Nanobody variants against a FeoA-like domain

The starting design is a nanobody (VHH) that sits mainly against a helix of its target, a ferrous iron transporter FeoA-like domain-containing protein. All structures and binding effects here are predicted by computation, not measured in a laboratory.

Target sequence: MKMSDLAVNQQARVLAFAGGDTSYCQQLMAMGMLPNTVFTVLRVAPLGDPIEIDIRGMTLCLRKREANCFIIEAC

Starting nanobody: QLQLVESGGGLVQAGGSLRLSCTASGSGLFMGWFRQGPGKEREFVASIRVSDGITYYVDSVKGRFTISRDNAKNTLYLQMNSLKSEDTAVYYCAAVLSSDISPPPHWGKGTRVTVSS

Predicted complex (target, then binder):
């Protein structure tokens, strides 16, 4: 499932690395977006992009390109 | 421009230990280590959040590797214990400068680690 499919206040878990722009994905992993990490959707912009999440106590603002780096599951 | 220089790589027997260093001309929001094994893609190893020192590890190195940083020397360390042949790779120091729509991480030139059986 994609991150954009989640509702505000919904929790999800990172399952795997789906590919895409390697530089963005490596940067997100270095910031703690790793497999089995749980995050919460805080805000979704009207066009579905960007998506604001809470992960490991910090807020990340992700565009679709960055969000597509990861396969996720709803918790 | 941020400059990153890795050192401390070498040949070590399985079960052994090695400490990598990365001297930086400045700091980012996060600093970390990636590695690239023979014929493999570069993979994340560990990182540290500079503001509060919280660390992150890939599962395959948890309990064996420790990332740390010396603020006074602007130096990042990776203590690698209980090394396995699977840890053989070129290890790259990396810095993440911004959490917004980001440029690529800054990379060093790498230091080679070879773990023999």
């Amino acid at each position: 499932m994609k991150m954009s499919d989640l509702a505000v206040n919904q929790q999800a878990r990172v399952l795997a690395f789906a590919g895409g722009d390697t530089s963005y994905c490596q940067q997100l992993m270095a910031m703690g977006m790793l497999p089995n990490t749980v995050f919460t959707v805080l805000r979704v912009a009207p066009l579905g992009d960007p998506i604001e999440i809470d992960i490991r106590g910090m807020t990340l603002c992700l565009r679709k390109r960055e969000a597509n780096c990861f396969i996720i599951e709803a918790c | 421009q941020l400059q990153l220089v890795e050192s401390g790589g070498g040949l070590v027997q399985a079960g052994g230990s090695l400490r990598l260093s990365c001297t930086a001309s400045g700091s980012g929001l996060f600093m970390g280590w990636f590695r690239q094994g023979p014929g493999k893609e570069r993979e994340f190893v560990a990182s540290i959040r500079v503001s509060d020192g919280i660390t992150y590890y890939v599962d395959s190195v948890k309990g064996r590797f420790t990332i740390s940083r010396d603020n006074a020397k602007n130096t990042l360390y990776l203590q690698m214990n209980s090394l396995k042949s699977e840890d053989t790779a070129v290890y790259y120091c990396a810095a993440v400068l911004s959490s917004d729509i980001s440029p690529p991480p800054h990379w060093g030139k790498g230091t080679r680690v070879t773990v023999s059986s």

Numbering runs sequentially along each chain, not by an antibody scheme. The binder's Phe30, Phe34, Phe44 and Ser47 surround target Ala30, with Ser47 hydrogen bonding to its backbone. Binder Val96, Ser98, Pro104, Pro105 and Trp107 lie along the target between Ser23 and Met31, while binder Tyr56 rests on target loop residues Gly32 and Arg56. Each candidate is made from the incumbent, the best design so far, and compared with it.

1. What does Y56N/S102L do, given that binder Tyr56 rests on target Gly32 and Arg56, and Ser102 grazes target Tyr24, Gln27 and Glu66? Predicted affinity is about unchanged, so the starting design stays. Asn56 meets target Leu34 and hydrogen bonds to Arg56 and the Ala30 backbone, while Leu102 makes only glancing contact. Binder Arg42, Arg49 and Thr55 gain contacts as Ser98 and Trp107 lose some, so gains and losses may cancel.

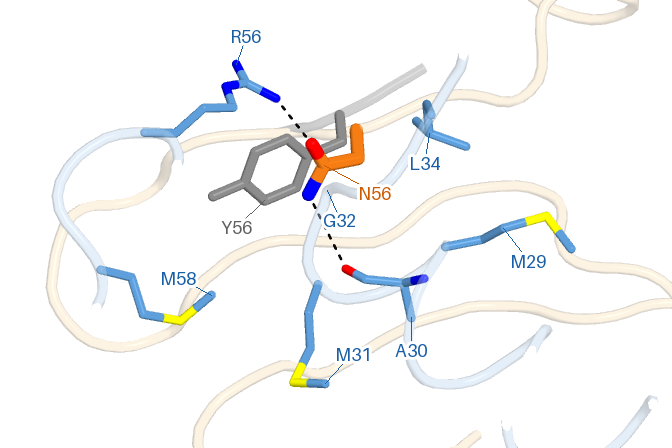
Y56N, with the old side chain gray, the new one orange, and target residues including Ala30, Leu34 and Arg56 blue. These views use one predicted model apiece and draw its polar contacts as dashes; only those that persist from model to model count as bonds in the text.

2. Binder Phe30 lies against target Ala30, Met31 and Met58; how does F30I fare? The modelled interaction gets weaker, and the edit is dropped. The candidate cannot be placed reliably, so its contacts are unknown. Isoleucine may be too short to cover the surface that the ring spans.

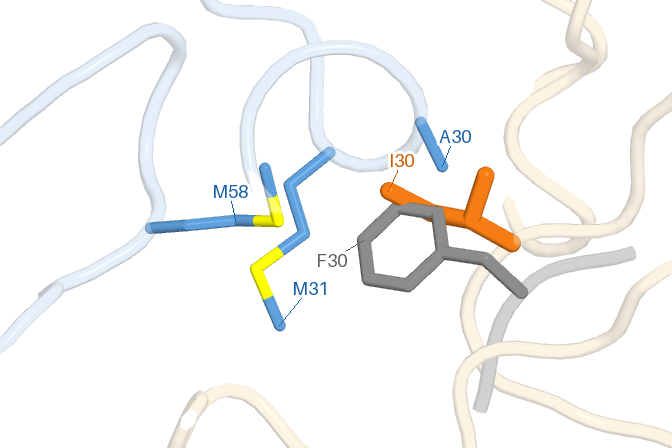
F30I beside target Ala30, Met31 and Met58.

3. What follows from P103D, at a binder proline that only brushes target Gln27? Predicted affinity rises, and this candidate becomes the incumbent. Asp103 makes a backbone hydrogen bond to Gln27, and binder Arg49 gains a bond to the backbone of target Arg56. Proline is rigid and lacks a backbone NH, so its removal may matter more than the added charge.

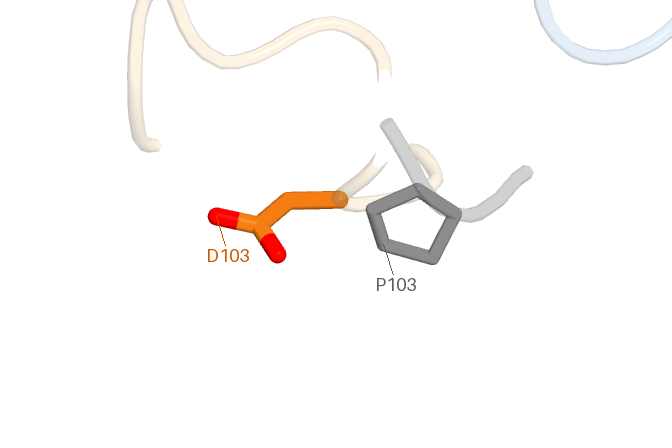
P103D, with no target residue near enough to draw.

4. Binder Ser99 sits at the edge of target Met31 and Leu60; what is the effect of S99V? The edit is predicted to stabilize the complex and is carried forward with P103D. Val99 settles against Leu60, on a target strand. Its methyl groups probably suit this hydrophobic patch better than a hydroxyl does.

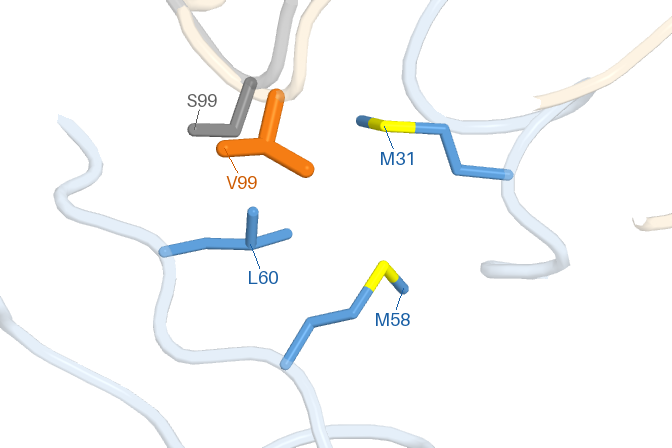
S99V with target Met31, Met58 and Leu60.

5. What happens when F30L replaces the binder ring that covers target Ala30, Met31 and Met58? Predicted affinity falls sharply, and the incumbent stands. No trustworthy arrangement of the complex emerges. Since leucine is also hydrophobic, the ring's size or flat shape seems to matter in this setting.

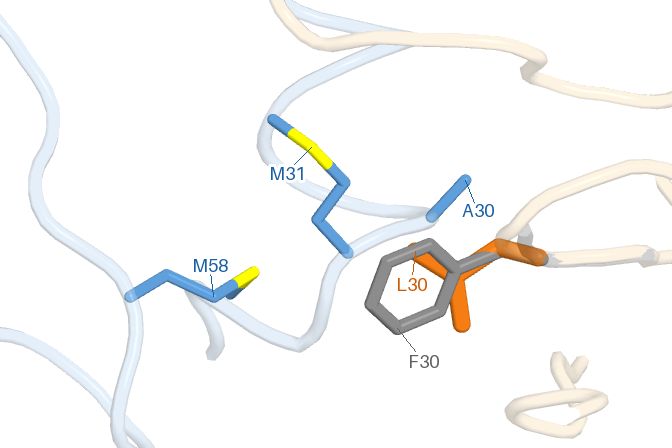
F30L laid onto the earlier design's pose, near target Ala30, Met31 and Met58.

6. Binder Ser98 hydrogen bonds through its backbone to target Gln27; what does S98Y change? It is predicted to destabilize the complex and is set aside. Tyr98 keeps the backbone bond, but binder Phe30 loses contact with target Ala30. The bulky ring may disturb nearby packing while adding nothing of its own.

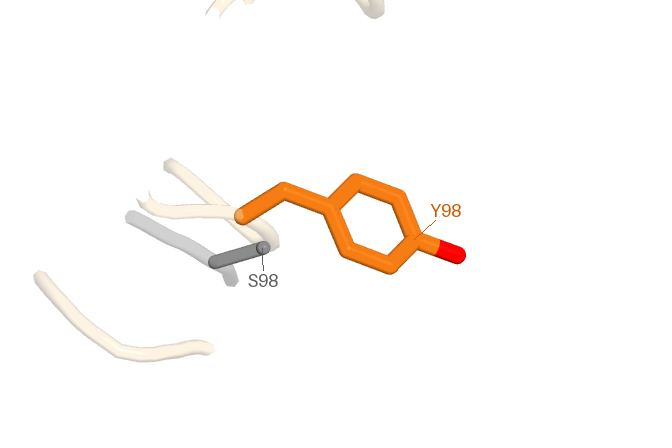
S98Y, with no target residue within drawing range.

7. How does the complex respond to F30S, which puts serine where binder Phe30 meets target Ala30, Met31 and Met58? The modelled interaction gets much weaker, so Phe30 stays. The candidate's position is too uncertain to read contacts from. A small polar side chain presumably leaves the methionines poorly covered, with no neighbor large enough to compensate.

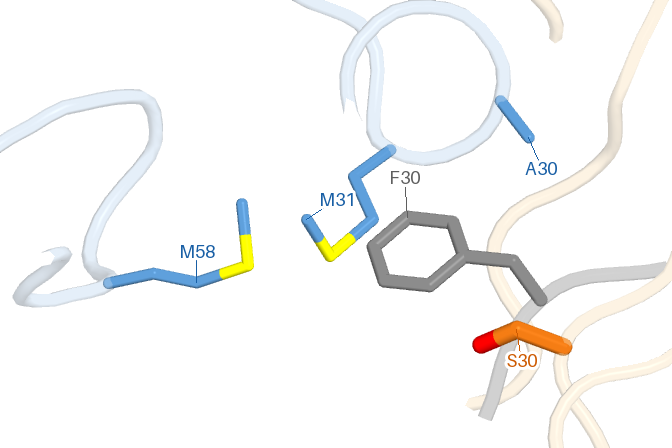
F30S superimposed on the earlier design's pose, with target Ala30, Met31 and Met58.

8. Binder Tyr56 now touches target Gly32, Leu34 and Arg56, and Pro105 leans on target Gln27; what comes of Y56R/P105S? Predicted affinity falls, and neither edit is kept. The nanobody sits differently, with Ser105 hydrogen bonding to target Arg63 and the new arginine finding no lasting partner. Repulsion from target Arg56 is plausible, though the two edits cannot be separated.

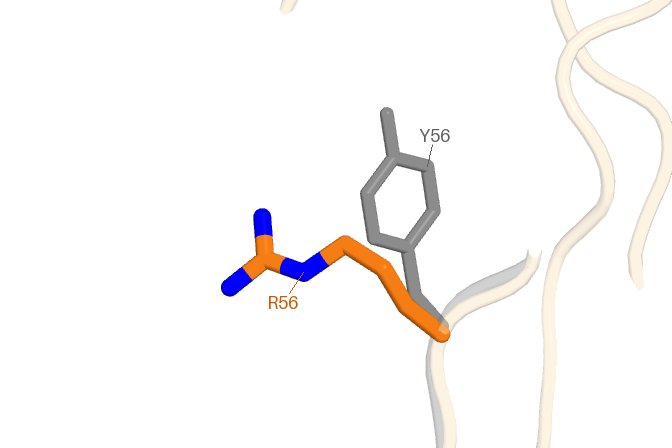
Y56R, with the old binder laid onto the new pose and no target residue close enough to draw.

9. What does D100G do at binder Asp100, whose backbone hydrogen bonds to target Gln27? The modelled interaction gets weaker, and the aspartate is retained. Gly100 makes the same bond, so the contacts do not explain the result. Glycine may make the loop more flexible and costlier to order.

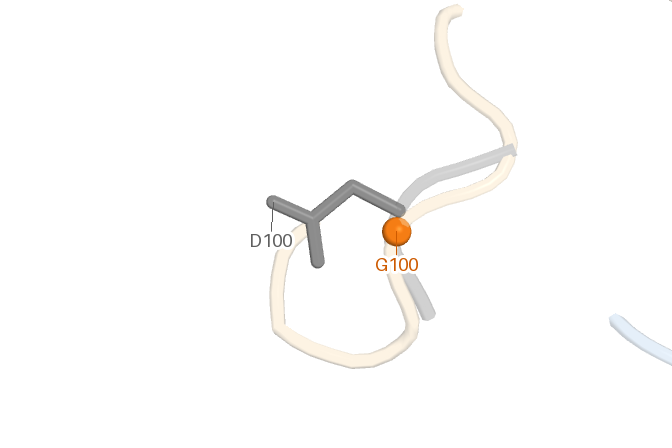
D100G, with no target residue near enough to show.

10. Binder Ser102 has no consistent target partner, while Pro105 rests on target Gln27; how does S102W/P105H compare? The pair is predicted to destabilize the complex greatly and is discarded. There is no dependable model of its contacts. Crowding by the larger side chains or loss of proline's rigidity could contribute, but neither edit can be singled out.

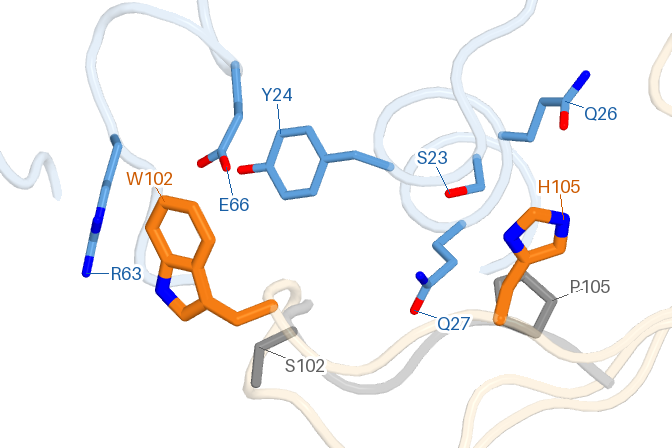
S102W/P105H among target residues including Tyr24, Gln27 and Arg63.

11. What is the result of P104K, where binder Pro104 now only skims target Ser23 and Gln27? Predicted affinity holds roughly level, and the incumbent remains. Lys104 lies against Ser23, but binder Asp103 loses its backbone bond to Gln27. One change may offset the other.

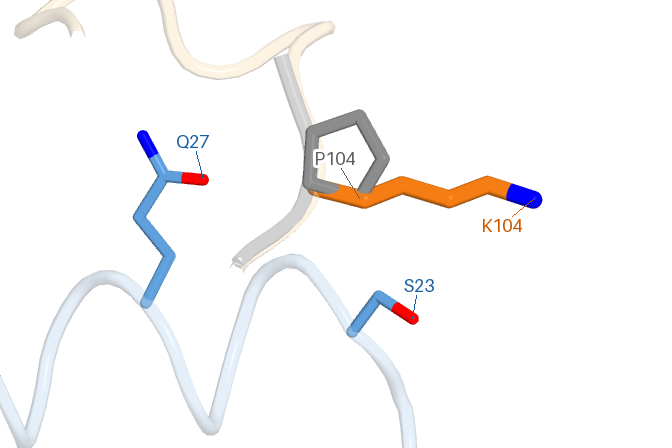
P104K next to target Ser23 and Gln27.

12. Binder Tyr56 contacts target Gly32, Leu34 and Arg56, and Ile101 contacts target Tyr24, Leu28 and Glu66; what does Y56I/I101Y bring? The modelled interaction is about as strong as before, and the pair is not adopted. Ile56 trades target Leu34 for Met31, and Tyr101 trades target Leu28 for Asp21. Binder Arg49 reaches target Met58 but loses its bond to Arg56, and binder Val96 leaves Met31. Contact seems to be redistributed without net benefit.

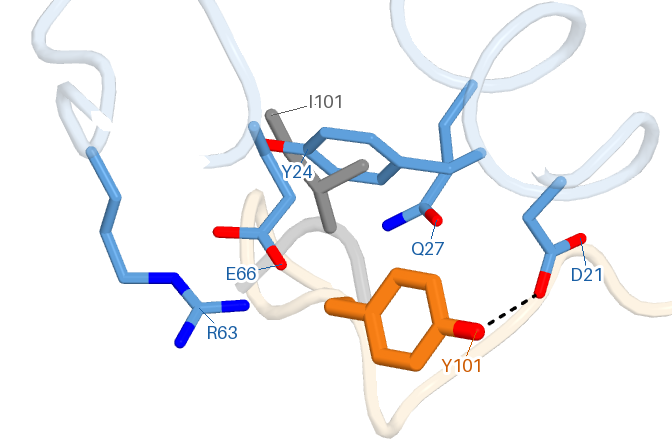
I101Y near target Asp21, Tyr24 and Glu66, with the old binder laid onto the new pose.

13. Binder Ser47 touches target Ala30 and hydrogen bonds to its backbone; what happens with S47I? Predicted affinity falls steeply, so serine stays. The candidate has no reliable placement on the target. Isoleucine lacks the hydroxyl for that bond, and its branched bulk probably fits badly so close to the helix.

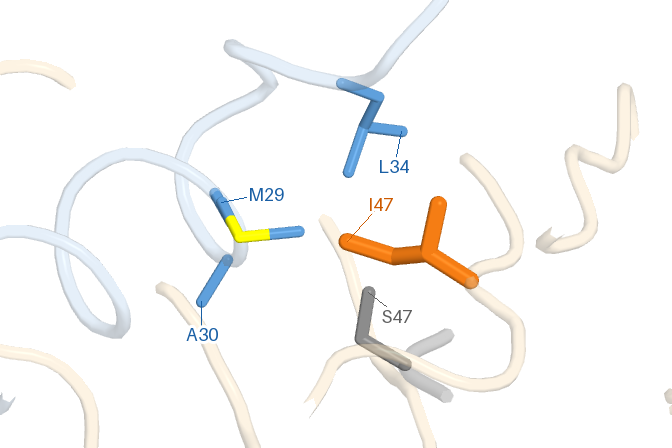
S47I alongside target Met29, Ala30 and Leu34.

14. How does V99Y fare, where binder Val99 rests against target Leu60? Predicted affinity hardly moves, and valine is retained. Tyr99 spreads over target Met31, Met58 and Leu60, while binder Phe30 loses contact with target Ala30. The two rings may compete for room, cancelling the benefit of wider coverage.

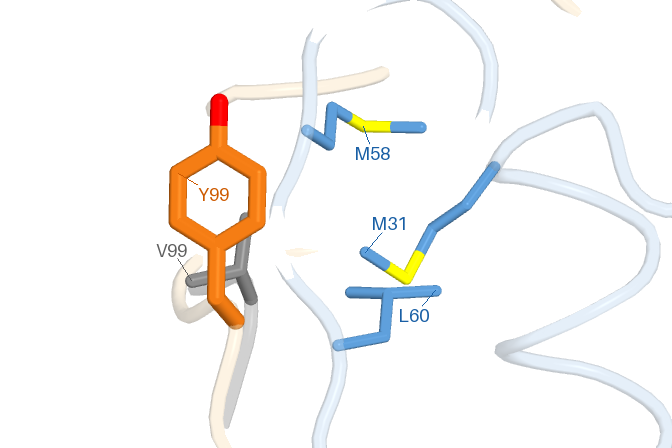
V99Y with target Met31, Met58 and Leu60.

15. Binder Ile101 lies among target Tyr24, Leu28 and Glu66; what does I101Q do? The complex is predicted to be about equally stable, and the incumbent stands. Of those partners, Gln101 keeps only Tyr24. Binder Val99 gains a backbone hydrogen bond to Tyr24 as binder Asp103 loses its bond to Gln27, suggesting that the loop adjusts enough to absorb the lost packing.

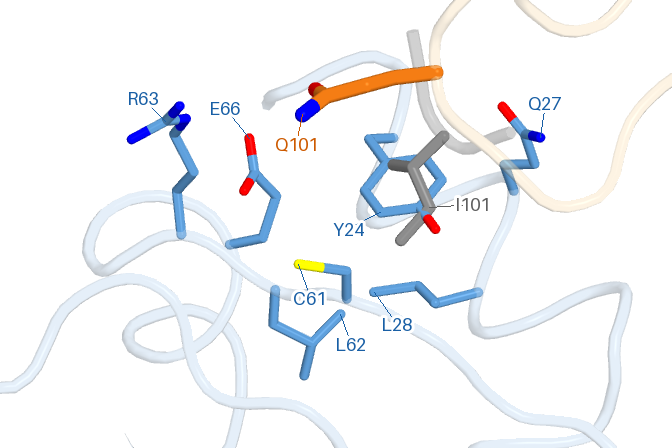
I101Q among target residues including Tyr24, Leu28 and Glu66.

16. What follows when V96I adds a carbon to binder Val96, which touches target Gln27 and Met31? The modelled interaction gets stronger, and the edit joins S99V and P103D in the incumbent. Ile96 keeps only Met31, but binder Phe44 gains a backbone hydrogen bond to target Gln26, and binder Ile54 and Val99 reach target Arg56 and Met58, respectively. Binder Ser98 and Asp100 lose their bonds to Gln27, and binder Phe30 leaves Ala30. Better overall seating is possible, though these mixed changes offer no clear explanation.

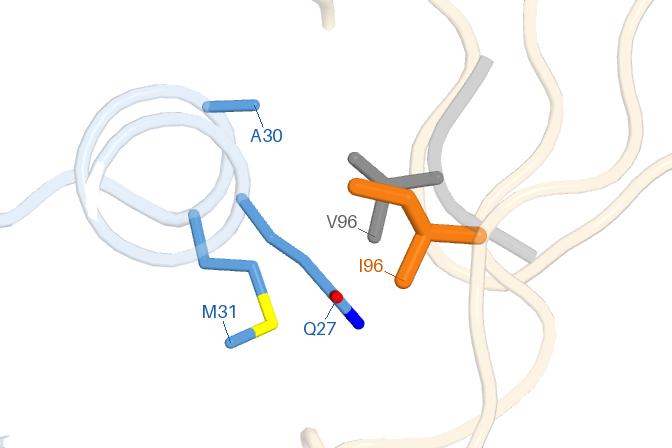
V96I beside target Gln27, Ala30 and Met31.

17. Binder Phe30 now covers target Met31 and Met58, and Ile96 also touches Met31; what is the effect of F30V/I96Y? Predicted affinity rises, and both edits are kept. Val30 retains Met31, while Tyr96 lies across target Gln27, Ala30 and Met31 and hydrogen bonds to Gln27. Binder Arg49 picks up Met58, and binder Tyr56 reaches Met31. Binder Val99 gives up target Met58 and Leu60 for a backbone-to-backbone bond with Cys61, and binder Ile101 leaves target Glu66. The new ring may take over coverage of the helix, making a small residue at binder position 30 acceptable, but neither edit is tested alone.

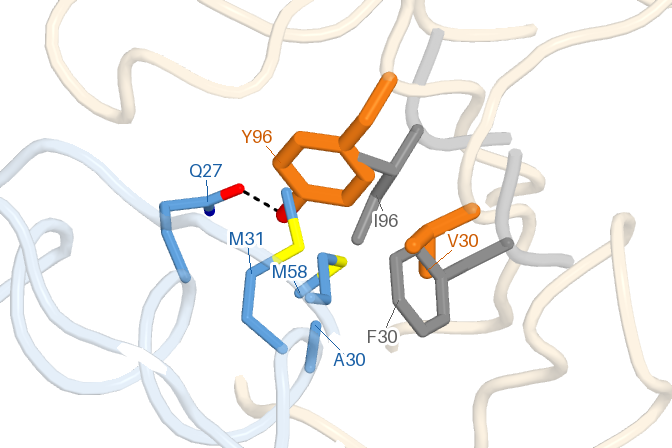
F30V/I96Y with target Gln27, Ala30, Met31 and Met58.

The best design overall carries F30V/V96Y/S99V/P103D, and its predicted affinity is far above that of the start.

Final nanobody: QLQLVESGGGLVQAGGSLRLSCTASGSGLVMGWFRQGPGKEREFVASIRVSDGITYYVDSVKGRFTISRDNAKNTLYLQMNSLKSEDTAVYYCAAYLSVDISDPPHWGKGTRVTVSS

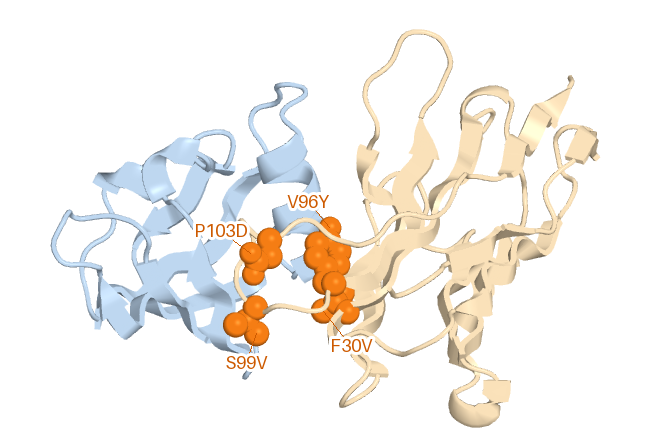
The whole final complex, with the target pale blue, the binder pale orange and side chains that differ from the start as orange spheres.

The predictions favor a binder that covers the target helix from Gln26 to Met31 with aromatic side chains. In the confidently modelled final complex, binder Phe34, Phe44 and Tyr96 do this, while Tyr56 and Arg49 extend the interface to target Arg56 and Met58. Binder position 47 appears to need a small hydrogen bond donor, here serine, for the backbone of target Ala30.

Along the target's strand, the favored design pairs the backbones of binder Val99 and Ile101 with target Cys61. Ile101 also nestles among target Tyr24, Leu28, Met31 and Leu62, binder Ser102 bonds to target Arg63, and binder Pro105 rests on target Gln27. The models prefer a hydrophobic side chain to serine at binder position 99 and aspartate to proline at 103, while 101 and 104 tolerate the alternatives tried.

The predictions argue against isoleucine at binder position 47, tyrosine at 98, glycine at 100, and the pairs Y56R/P105S and S102W/P105H. They also disfavor shrinking Phe30 while position 96 is valine, which suggests keeping an aromatic ring at one of those two binder positions to cover target Met31.